Q: The target is a DinB family protein from Flammeovirgaceae, with this sequence: MELNPMPKFFDRYIKLVEETNLLDALQKSLEEFENFDVATFNQLDGKRYAPRKWTIKEVFRHIIDTERIMVYRALRFARNDKTEIPGFDENSYNENANGEAMSFDDLRQEFVLNRKSNIILFRSFDEEVLNRKGVCSGIEITVNALGFMLAGHQKHHFNVVKERYLPLIQ

The starting design is an 81-residue minibinder: SFFSKEEKEQLAIDVKDNPAKVLEKMKKAPLSAGKELLEFTIKNDEDGSLATVEFMGELYHYLMKNSDDEKFKAELEEIAQ

Backbone model:
């Protein structure tokens, strides 16, 4: 997706989104997460493709946590709340999450319920609200761009799983 | 340059592990050292981690805010594209 304007540095995620309609992008990526092959991921359970890299459960936990953070930012900007919002330490979040305690089915259910709720929230935003913006990690970003970030960040991690984790079965 | 190739590679690892610590180190260094690290990070970020993206944002903002040199600012904008 080519946004105008494109938020600096976040383009690496947003450009991965093929859909040009935000709600279509959120729905398609919901279906991709909902329909992942549990049998394949069970073969990869607990594996890391290199030292200090996450397991797939930790990657999924990170996708879900990131969506909650990005939607919180989007909500505040959609409400004209101009409070600057700090970043988060994704490694610290993952270390404190006990992500290995959840099953793949539990992680899927949490993602699906959270994404469905967020689709309802984004559906409530008209064009004027989608164009509202704030500052995250020093970068100006619109509500619309944060919406595309949900799909793009998920796509990025699914590409990493495909490229780095799936070969470990071989 | 302010960093060897090996030092830049270690800093890229450190960004992923503790971006706040690296950012604080760059705030104590010359602005041009921060620009060198930002350019390296943009060109060599193969993992696309959110920590690295947010670090690039924070470093870019800090460098733009703390320079009065219009040429330096223009160079920062160019590398951030």
């Amino acid at each position: 997706m080519e946004l105008n304007p494109m938020p600096k540095f976040f383009d690496r995620y947003i450009k991965l989104v093929e859909e040009t309609n935000l709600l279509d992008a959120l729905q398609k990526s919901l279906e991709e997460f909902e329909n992942f092959d549990v049998a394949t991921f069970n073969q990869l359970d607990g594996k890391r493709y290199a030292p200090r890299k996450w397991t797939i459960k930790e990657v999924f936990r990170h996708i879900i946590d990131t969506e909650r953070i990005m939607v919180y930012r989007a909500l505040r900007f959609a409400r004209n709340d101009k409070t600057e919002i700090p970043g988060f330490d994704e490694n610290s979040y993952n270390e404190n999450a006990n992500g290995e305690a959840m099953s793949f089915d539990d992680l899927r259910q949490e993602f699906v319920l959270n994404r469905k709720s967020n689709i309802i929230l984004f559906r409530s935003f008209d064009e004027e609200v989608l164009n509202r913006k704030g500052v995250c990690s020093g970068i100006e970003i619109t509500v619309n761009a944060l919406g595309f970030m949900l799909a793009g960040h998920q796509k990025h991690h699914f590409n990493v799983v495909k490229e780095r984790y799936l070969p470990l079965i071989q | 340059s302010f960093f060897s190739k090996e030092e830049k590679e270690q800093l890229a690892i450190d960004v992923k592990d503790n971006p706040a610590k690296v950012l604080e180190k760059m705030k104590k260094a010359p602005l041009s050292a921060g620009k060198e690290l930002l350019e390296f990070t943009i060109k060599n970020d193969e993992d696309g981690s959110l920590a690295t993206v947010e670090f690039m944002g924070e470093l870019y903002h800090y460098l733009m805010k703390n320079s009065d040199d219009e040429k330096f600012k223009a160079e920062l904008e160019e590398i951030a594209q």

Where do they meet?

A: The structures and binding effects here are all computed, with nothing measured by experiment. The binder mainly uses helix 4 and the loop before it. Its Leu50 lies against target Thr66, Met70 and Phe88, and its Val53 meets the target's aromatic Phe9, Phe10 and Tyr13. Binder helices 3 and 5 also reach that Phe9, which sits in a loop. Target Arg12, Arg52, Lys53 and Arg73 form salt bridges with acidic binder residues.

Q: Assume E54P is introduced as the first step. Is binding predicted to drop?

A: Yes, it is predicted to drop sharply. Binder Glu54, in helix 4, pairs with target Arg73 and rests against Ser137. The proline variant cannot be placed reliably on the target, so its contacts are unknown. Proline lacks both the charge and the backbone NH that a helix uses for hydrogen bonding, and either loss could matter.

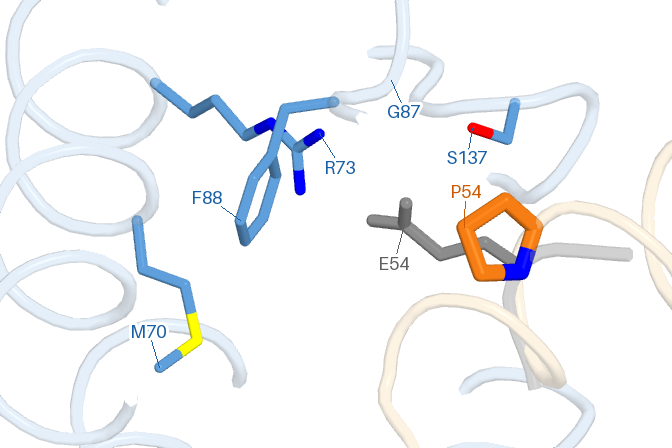
E54P, with the old side chain in gray, the new one in orange, and target residues including Arg73 and Ser137 in blue. Only one of the repeated predictions is pictured each time, with dashes for its possible hydrogen bonds; the text counts only contacts that most of the models share.

Q: How does G48Q compare: better binder, worse binder, or equivalent?

A: Equivalent, by prediction. In the binder's loop, Gly48 makes backbone hydrogen bonds to target Tyr13 and His156. Glutamine keeps the first, loses the second and leans on target Arg12, so gain and loss may cancel. The starting design remains the current lead.

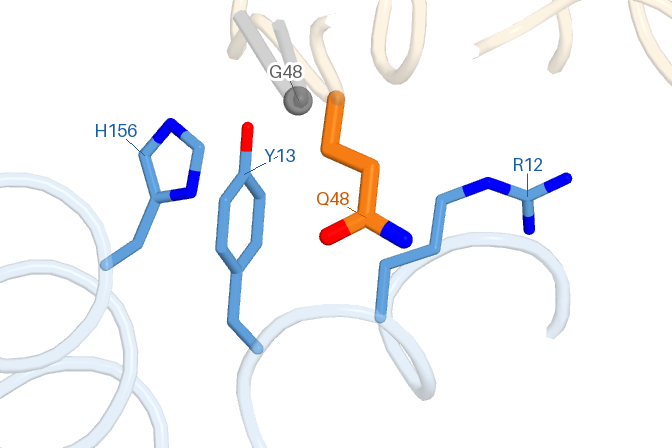
G48Q beside target Arg12, Tyr13 and His156.

Q: Is the A51R+E54T variant going to bind the target worse?

A: Yes, it is expected to. On binder helix 4, Arg51 keeps alanine's backbone hydrogen bond to target Glu90, adds a salt bridge to Asp89 and shifts its packing to Asn91. Binder Thr54 still touches target Ser137 but gives up the Arg73 salt bridge. That loss is a plausible cause, though other contacts shift too and neither change is seen alone.

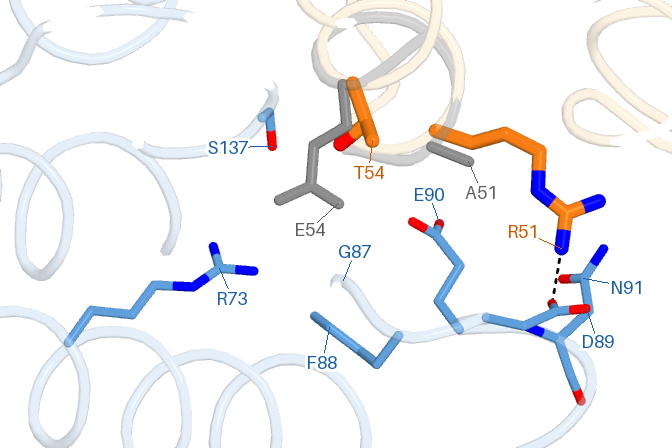
A51R+E54T with target Arg73, Asp89, Glu90, Asn91 and Ser137.

Q: Is E58K+Y60F likely to harm binding?

A: No, it is predicted to be neutral. Both sit in helix 4. Binder residue 58 bonds to target Ser137 backbone to backbone, which may be why reversing its charge is tolerated. Binder Phe60 lies against target Lys8 and Phe9 as tyrosine does, suggesting the hydroxyl adds little.

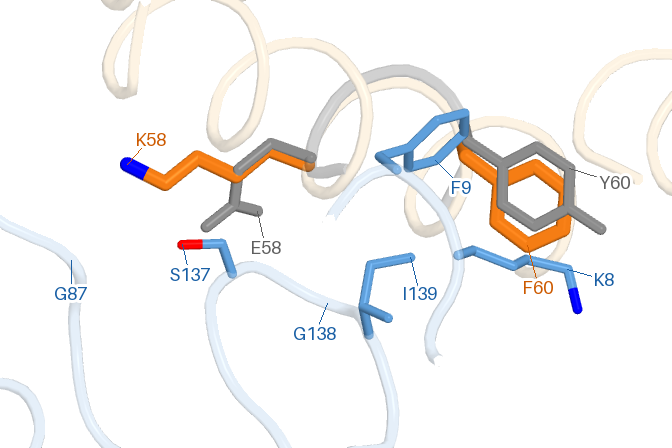
E58K+Y60F with target Lys8, Phe9 and Ser137.

Q: Is it true that V53P would leave binding unaffected?

A: No, predicted binding drops. Proline keeps valine's contacts with target Phe9, Phe10 and Tyr13 but loses Arg12. Binder Gly48 also loses its hydrogen bonds to the target, and binder Ile42 leaves Phe9. Proline probably distorts this part of helix 4 and the loop before it.

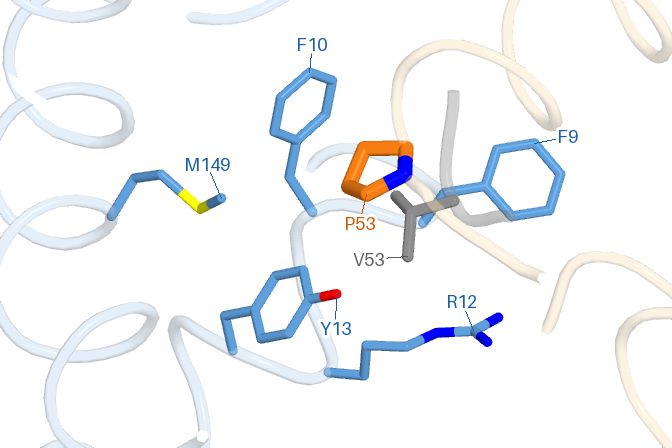
V53P among target Phe9, Phe10, Arg12 and Tyr13.

Q: Suppose the next step is G48L. Is binding predicted to fall?

A: No, it is predicted to rise, and this variant becomes the current lead. Leucine preserves glycine's backbone hydrogen bonds to target Tyr13 and His156 while laying its side chain against both residues and Arg12. Binder Asp45 loses its salt bridge to that arginine, but the added packing apparently outweighs this. Unlike glutamine, leucine covers the aromatic rings and keeps the bond to His156.

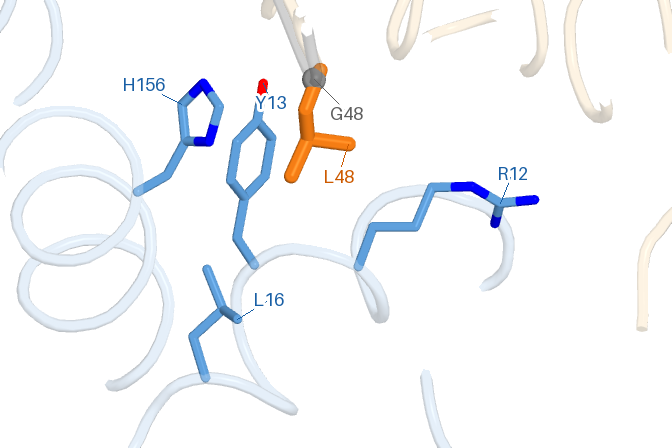
G48L with target Arg12, Tyr13, Leu16 and His156.

Q: With G48L carried forward, is D47S better, worse, or equivalent?

A: Equivalent in the predictions. Asp47, in the binder's loop, makes a salt bridge to target Lys53 and a backbone hydrogen bond to His156. Serine retains only the latter. The salt bridge seems to be worth little, as is common where water competes for the charges.

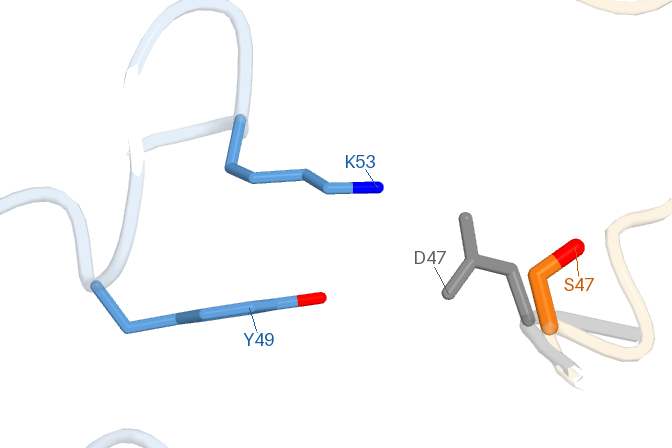
D47S near target Tyr49 and Lys53.

Q: Will the L38M variant bind worse?

A: Yes, its computed binding is weaker. Leu38, in binder helix 3, sits against target Phe9, whereas methionine only grazes the ring. Binder Ile42 loses its contact with that ring too. Branched leucine may shape this pocket better than a flexible, unbranched chain.

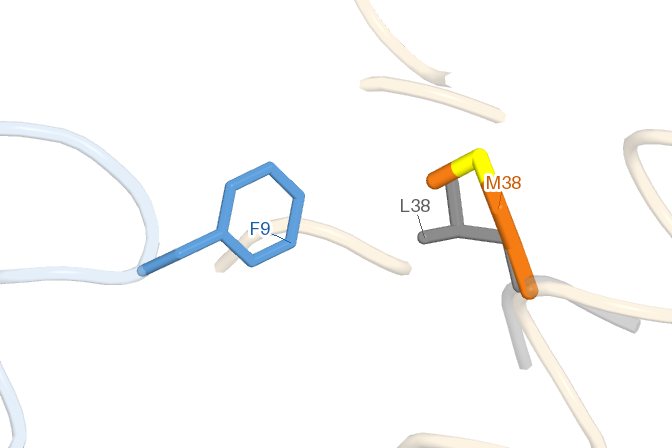
L38M next to target Phe9.

Q: Is G57A likely to be harmful?

A: No, it is expected to be neutral. Gly57, in binder helix 4, has only glancing contact with the target. Alanine's methyl reaches target Phe10, Ser137 and Ile139, while binder Glu54 stops packing against Ser137. There is room for a methyl, but no clear benefit, so glycine stays.

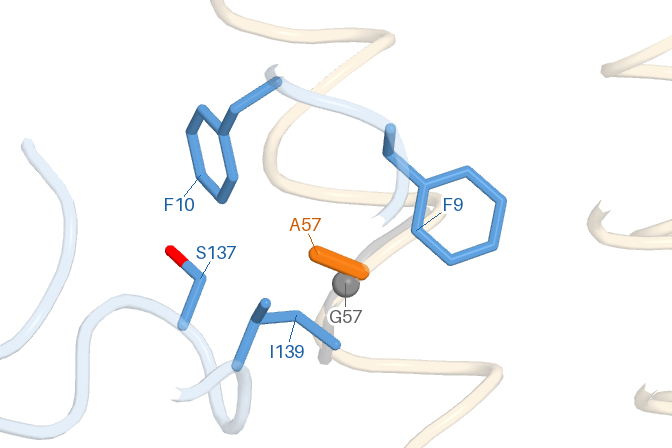
G57A with target Phe9, Phe10, Ser137 and Ile139.

Q: Would E77D leave binding unaffected?

A: Yes, predicted binding is essentially the same. Glu77, in binder helix 5, hardly reaches target Lys8, while aspartate forms a salt bridge with it. Binder Tyr60 also picks up target Ile139. These added contacts bring no evident gain.

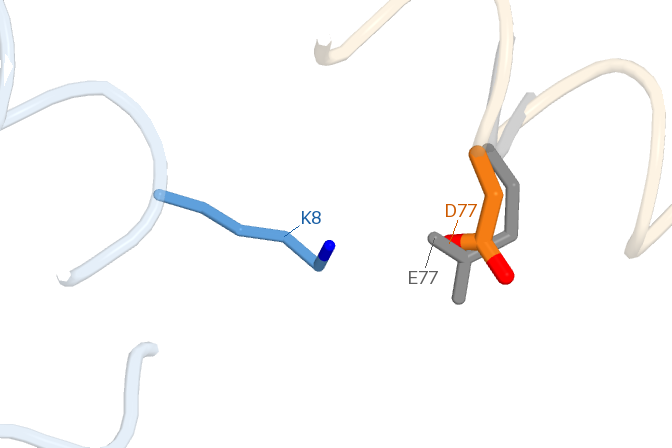
E77D beside target Lys8.

Q: Assume A80M is introduced. Is binding predicted to drop?

A: Yes, the predicted drop is large. Ala80, near the end of binder helix 5, touches target Phe9, and so does methionine, so the contacts do not explain the result. One possibility is that the longer side chain crowds the space around the ring.

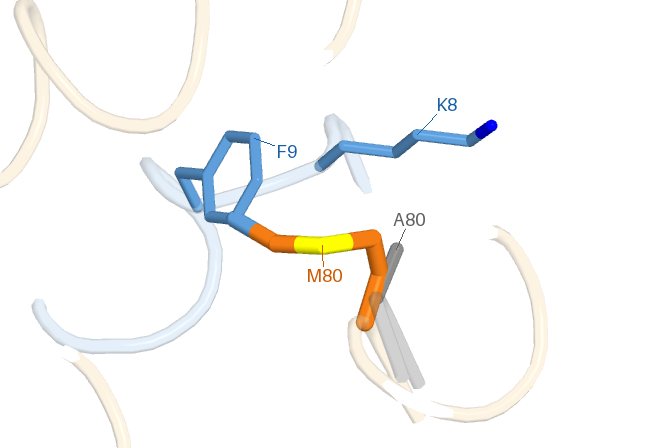
A80M with target Lys8 and Phe9.

Q: Evaluate D47E: better binder, worse binder, or equivalent?

A: Equivalent, as modelled. Glutamate keeps both the salt bridge to target Lys53 and the backbone hydrogen bond to His156. The binder's loop seems to accommodate the extra length easily.

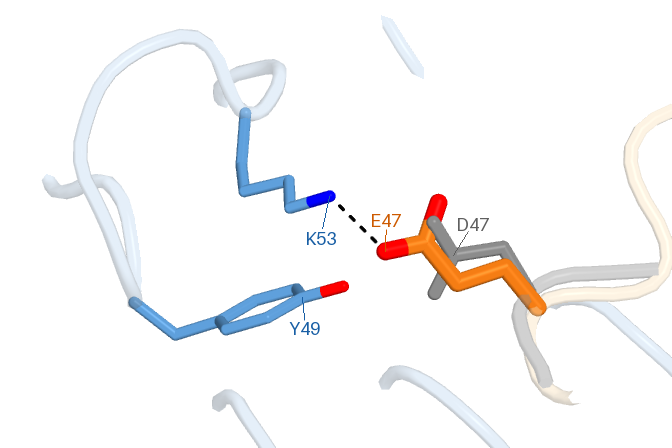
D47E near target Tyr49 and Lys53.

Q: Is the L50I variant going to bind worse?

A: No, it is predicted to bind about equally. In the current lead, Leu50 of helix 4 nestles among target Tyr13, His62, Thr66, Met70 and Phe88. Isoleucine trades Met70 for target His153 and adds a backbone hydrogen bond to Glu90. Either isomer appears to fill this pocket adequately.

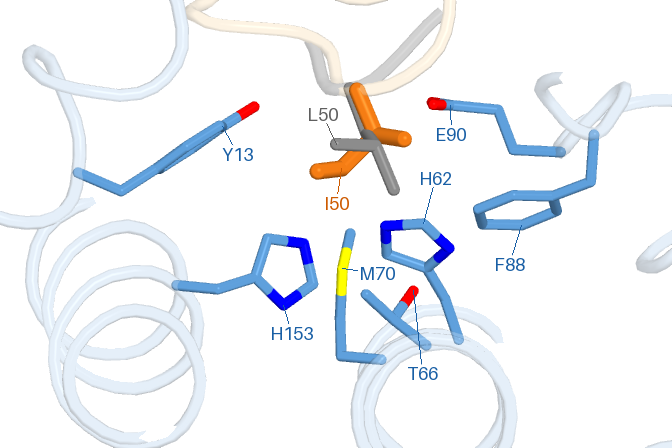
L50I among target Tyr13, His62, Thr66, Met70, Phe88 and His153.

Q: Is A80S likely to hurt binding?

A: No, the prediction is neutral. Serine maintains alanine's contact with target Phe9. Taken with the methionine result, this suggests that small size matters more than polarity at binder position 80.

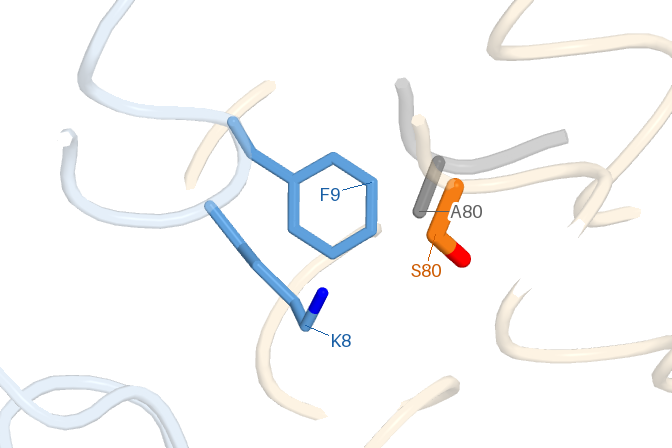
A80S with target Lys8 and Phe9.

Q: Is it true that D47W+H61Y would make no difference?

A: No, binding is predicted to drop. Binder Trp47 touches target Val160 but gives up aspartate's links to Lys53 and His156, and the neighbouring binder Leu48 loses its hydrogen bond to target Tyr13. In helix 4, binder Tyr61 meets target Gly138 as histidine does. A disturbed loop, extra bulk at position 61, or both could be responsible.

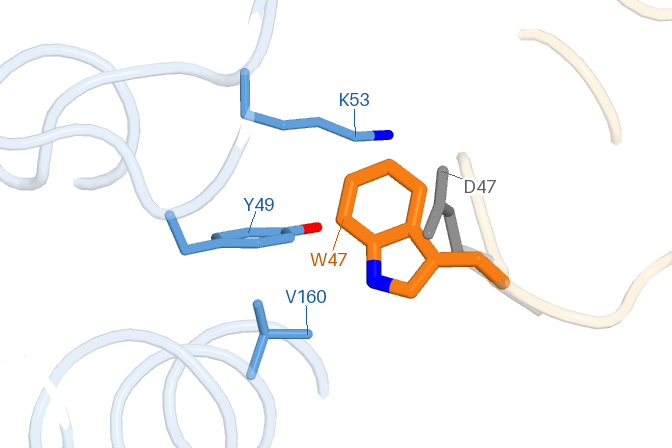
D47W with target Tyr49, Lys53 and Val160.

Q: Suppose the next step is H61S. Is binding predicted to fall?

A: No, it is predicted to rise, making G48L+H61S the current lead. Both histidine and serine rest against target Gly138, so the contacts offer no clear reason. Glycine leaves the target's backbone exposed, and a small side chain may fit against it more comfortably than a ring.

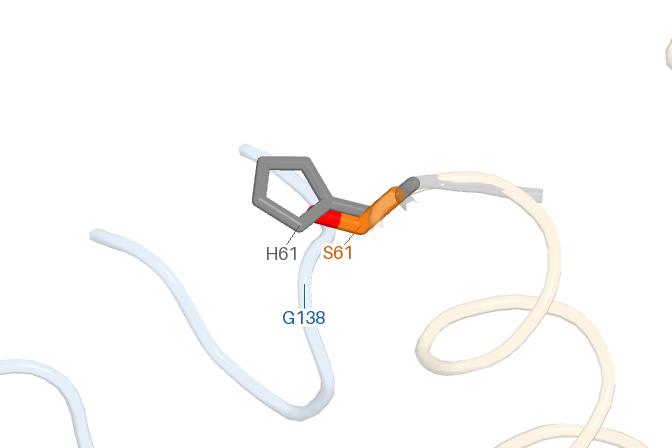
H61S beside target Gly138.

Q: Evaluate I42V+M56N: better, worse, or equivalent?

A: A better binder by prediction, so both changes join the current lead. Binder positions 42, in helix 3, and 56, in helix 4, touch target Phe9 before and after. Both side chains shrink, which might let the ring settle more easily. The contacts do not show why the pair helps, however, and neither change can be credited alone.

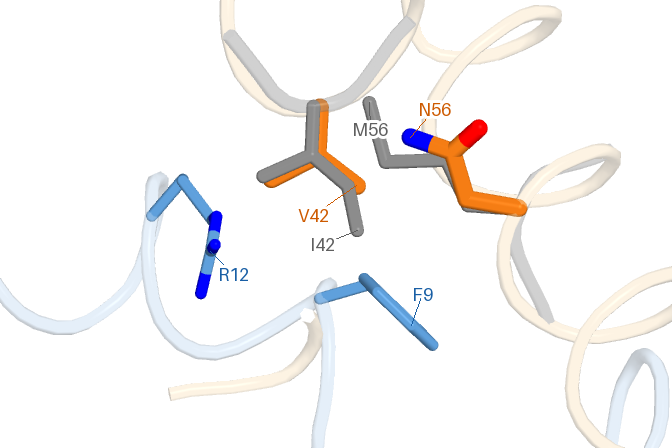
I42V+M56N with target Phe9 and Arg12.

Q: Which design ranks highest overall?

A: The one carrying I42V+G48L+M56N+H61S. It is predicted to bind far better than the starting design, and its interface is modelled with confidence.

Its sequence is: SFFSKEEKEQLAIDVKDNPAKVLEKMKKAPLSAGKELLEFTVKNDEDLSLATVEFNGELYSYLMKNSDDEKFKAELEEIAQ

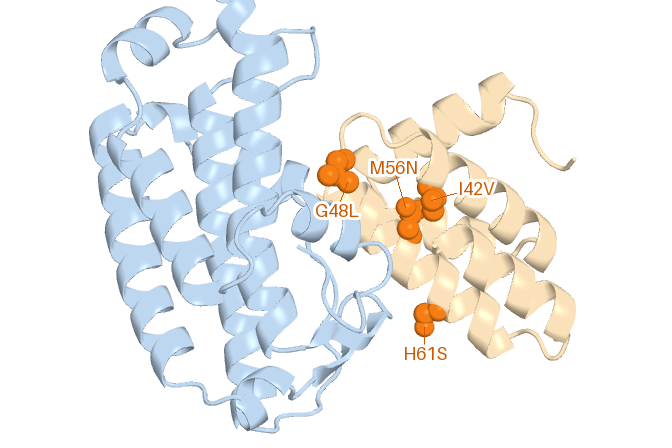
The whole final complex, with the target in pale blue, the binder in pale orange and the side chains that differ from the start as orange spheres.

Q: What does this target want from a binder?

A: The predictions favor a nonpolar centre on the binder: leucine at 48 against target Tyr13 and His156, leucine or isoleucine at 50 by target Thr66 and Phe88, and valine at 53 on the aromatic patch. They also favor keeping the binder loop's backbone hydrogen bonds, and probably glutamate at 54 opposite target Arg73, although no step isolates that charge. Salt bridges from binder positions 47 and 77 seem to matter little.

Around target Phe9, fit appears to count for more than bulk. The preferred binder residues are leucine at 38, alanine or serine at 80, and valine at 42 together with asparagine at 56, while either tyrosine or phenylalanine serves at 60. Facing target Gly138, serine is preferred to histidine at 61.

The predictions argue against proline at 53 or 54 in helix 4, methionine at 38 or 80, and the combinations A51R+E54T and D47W+H61Y.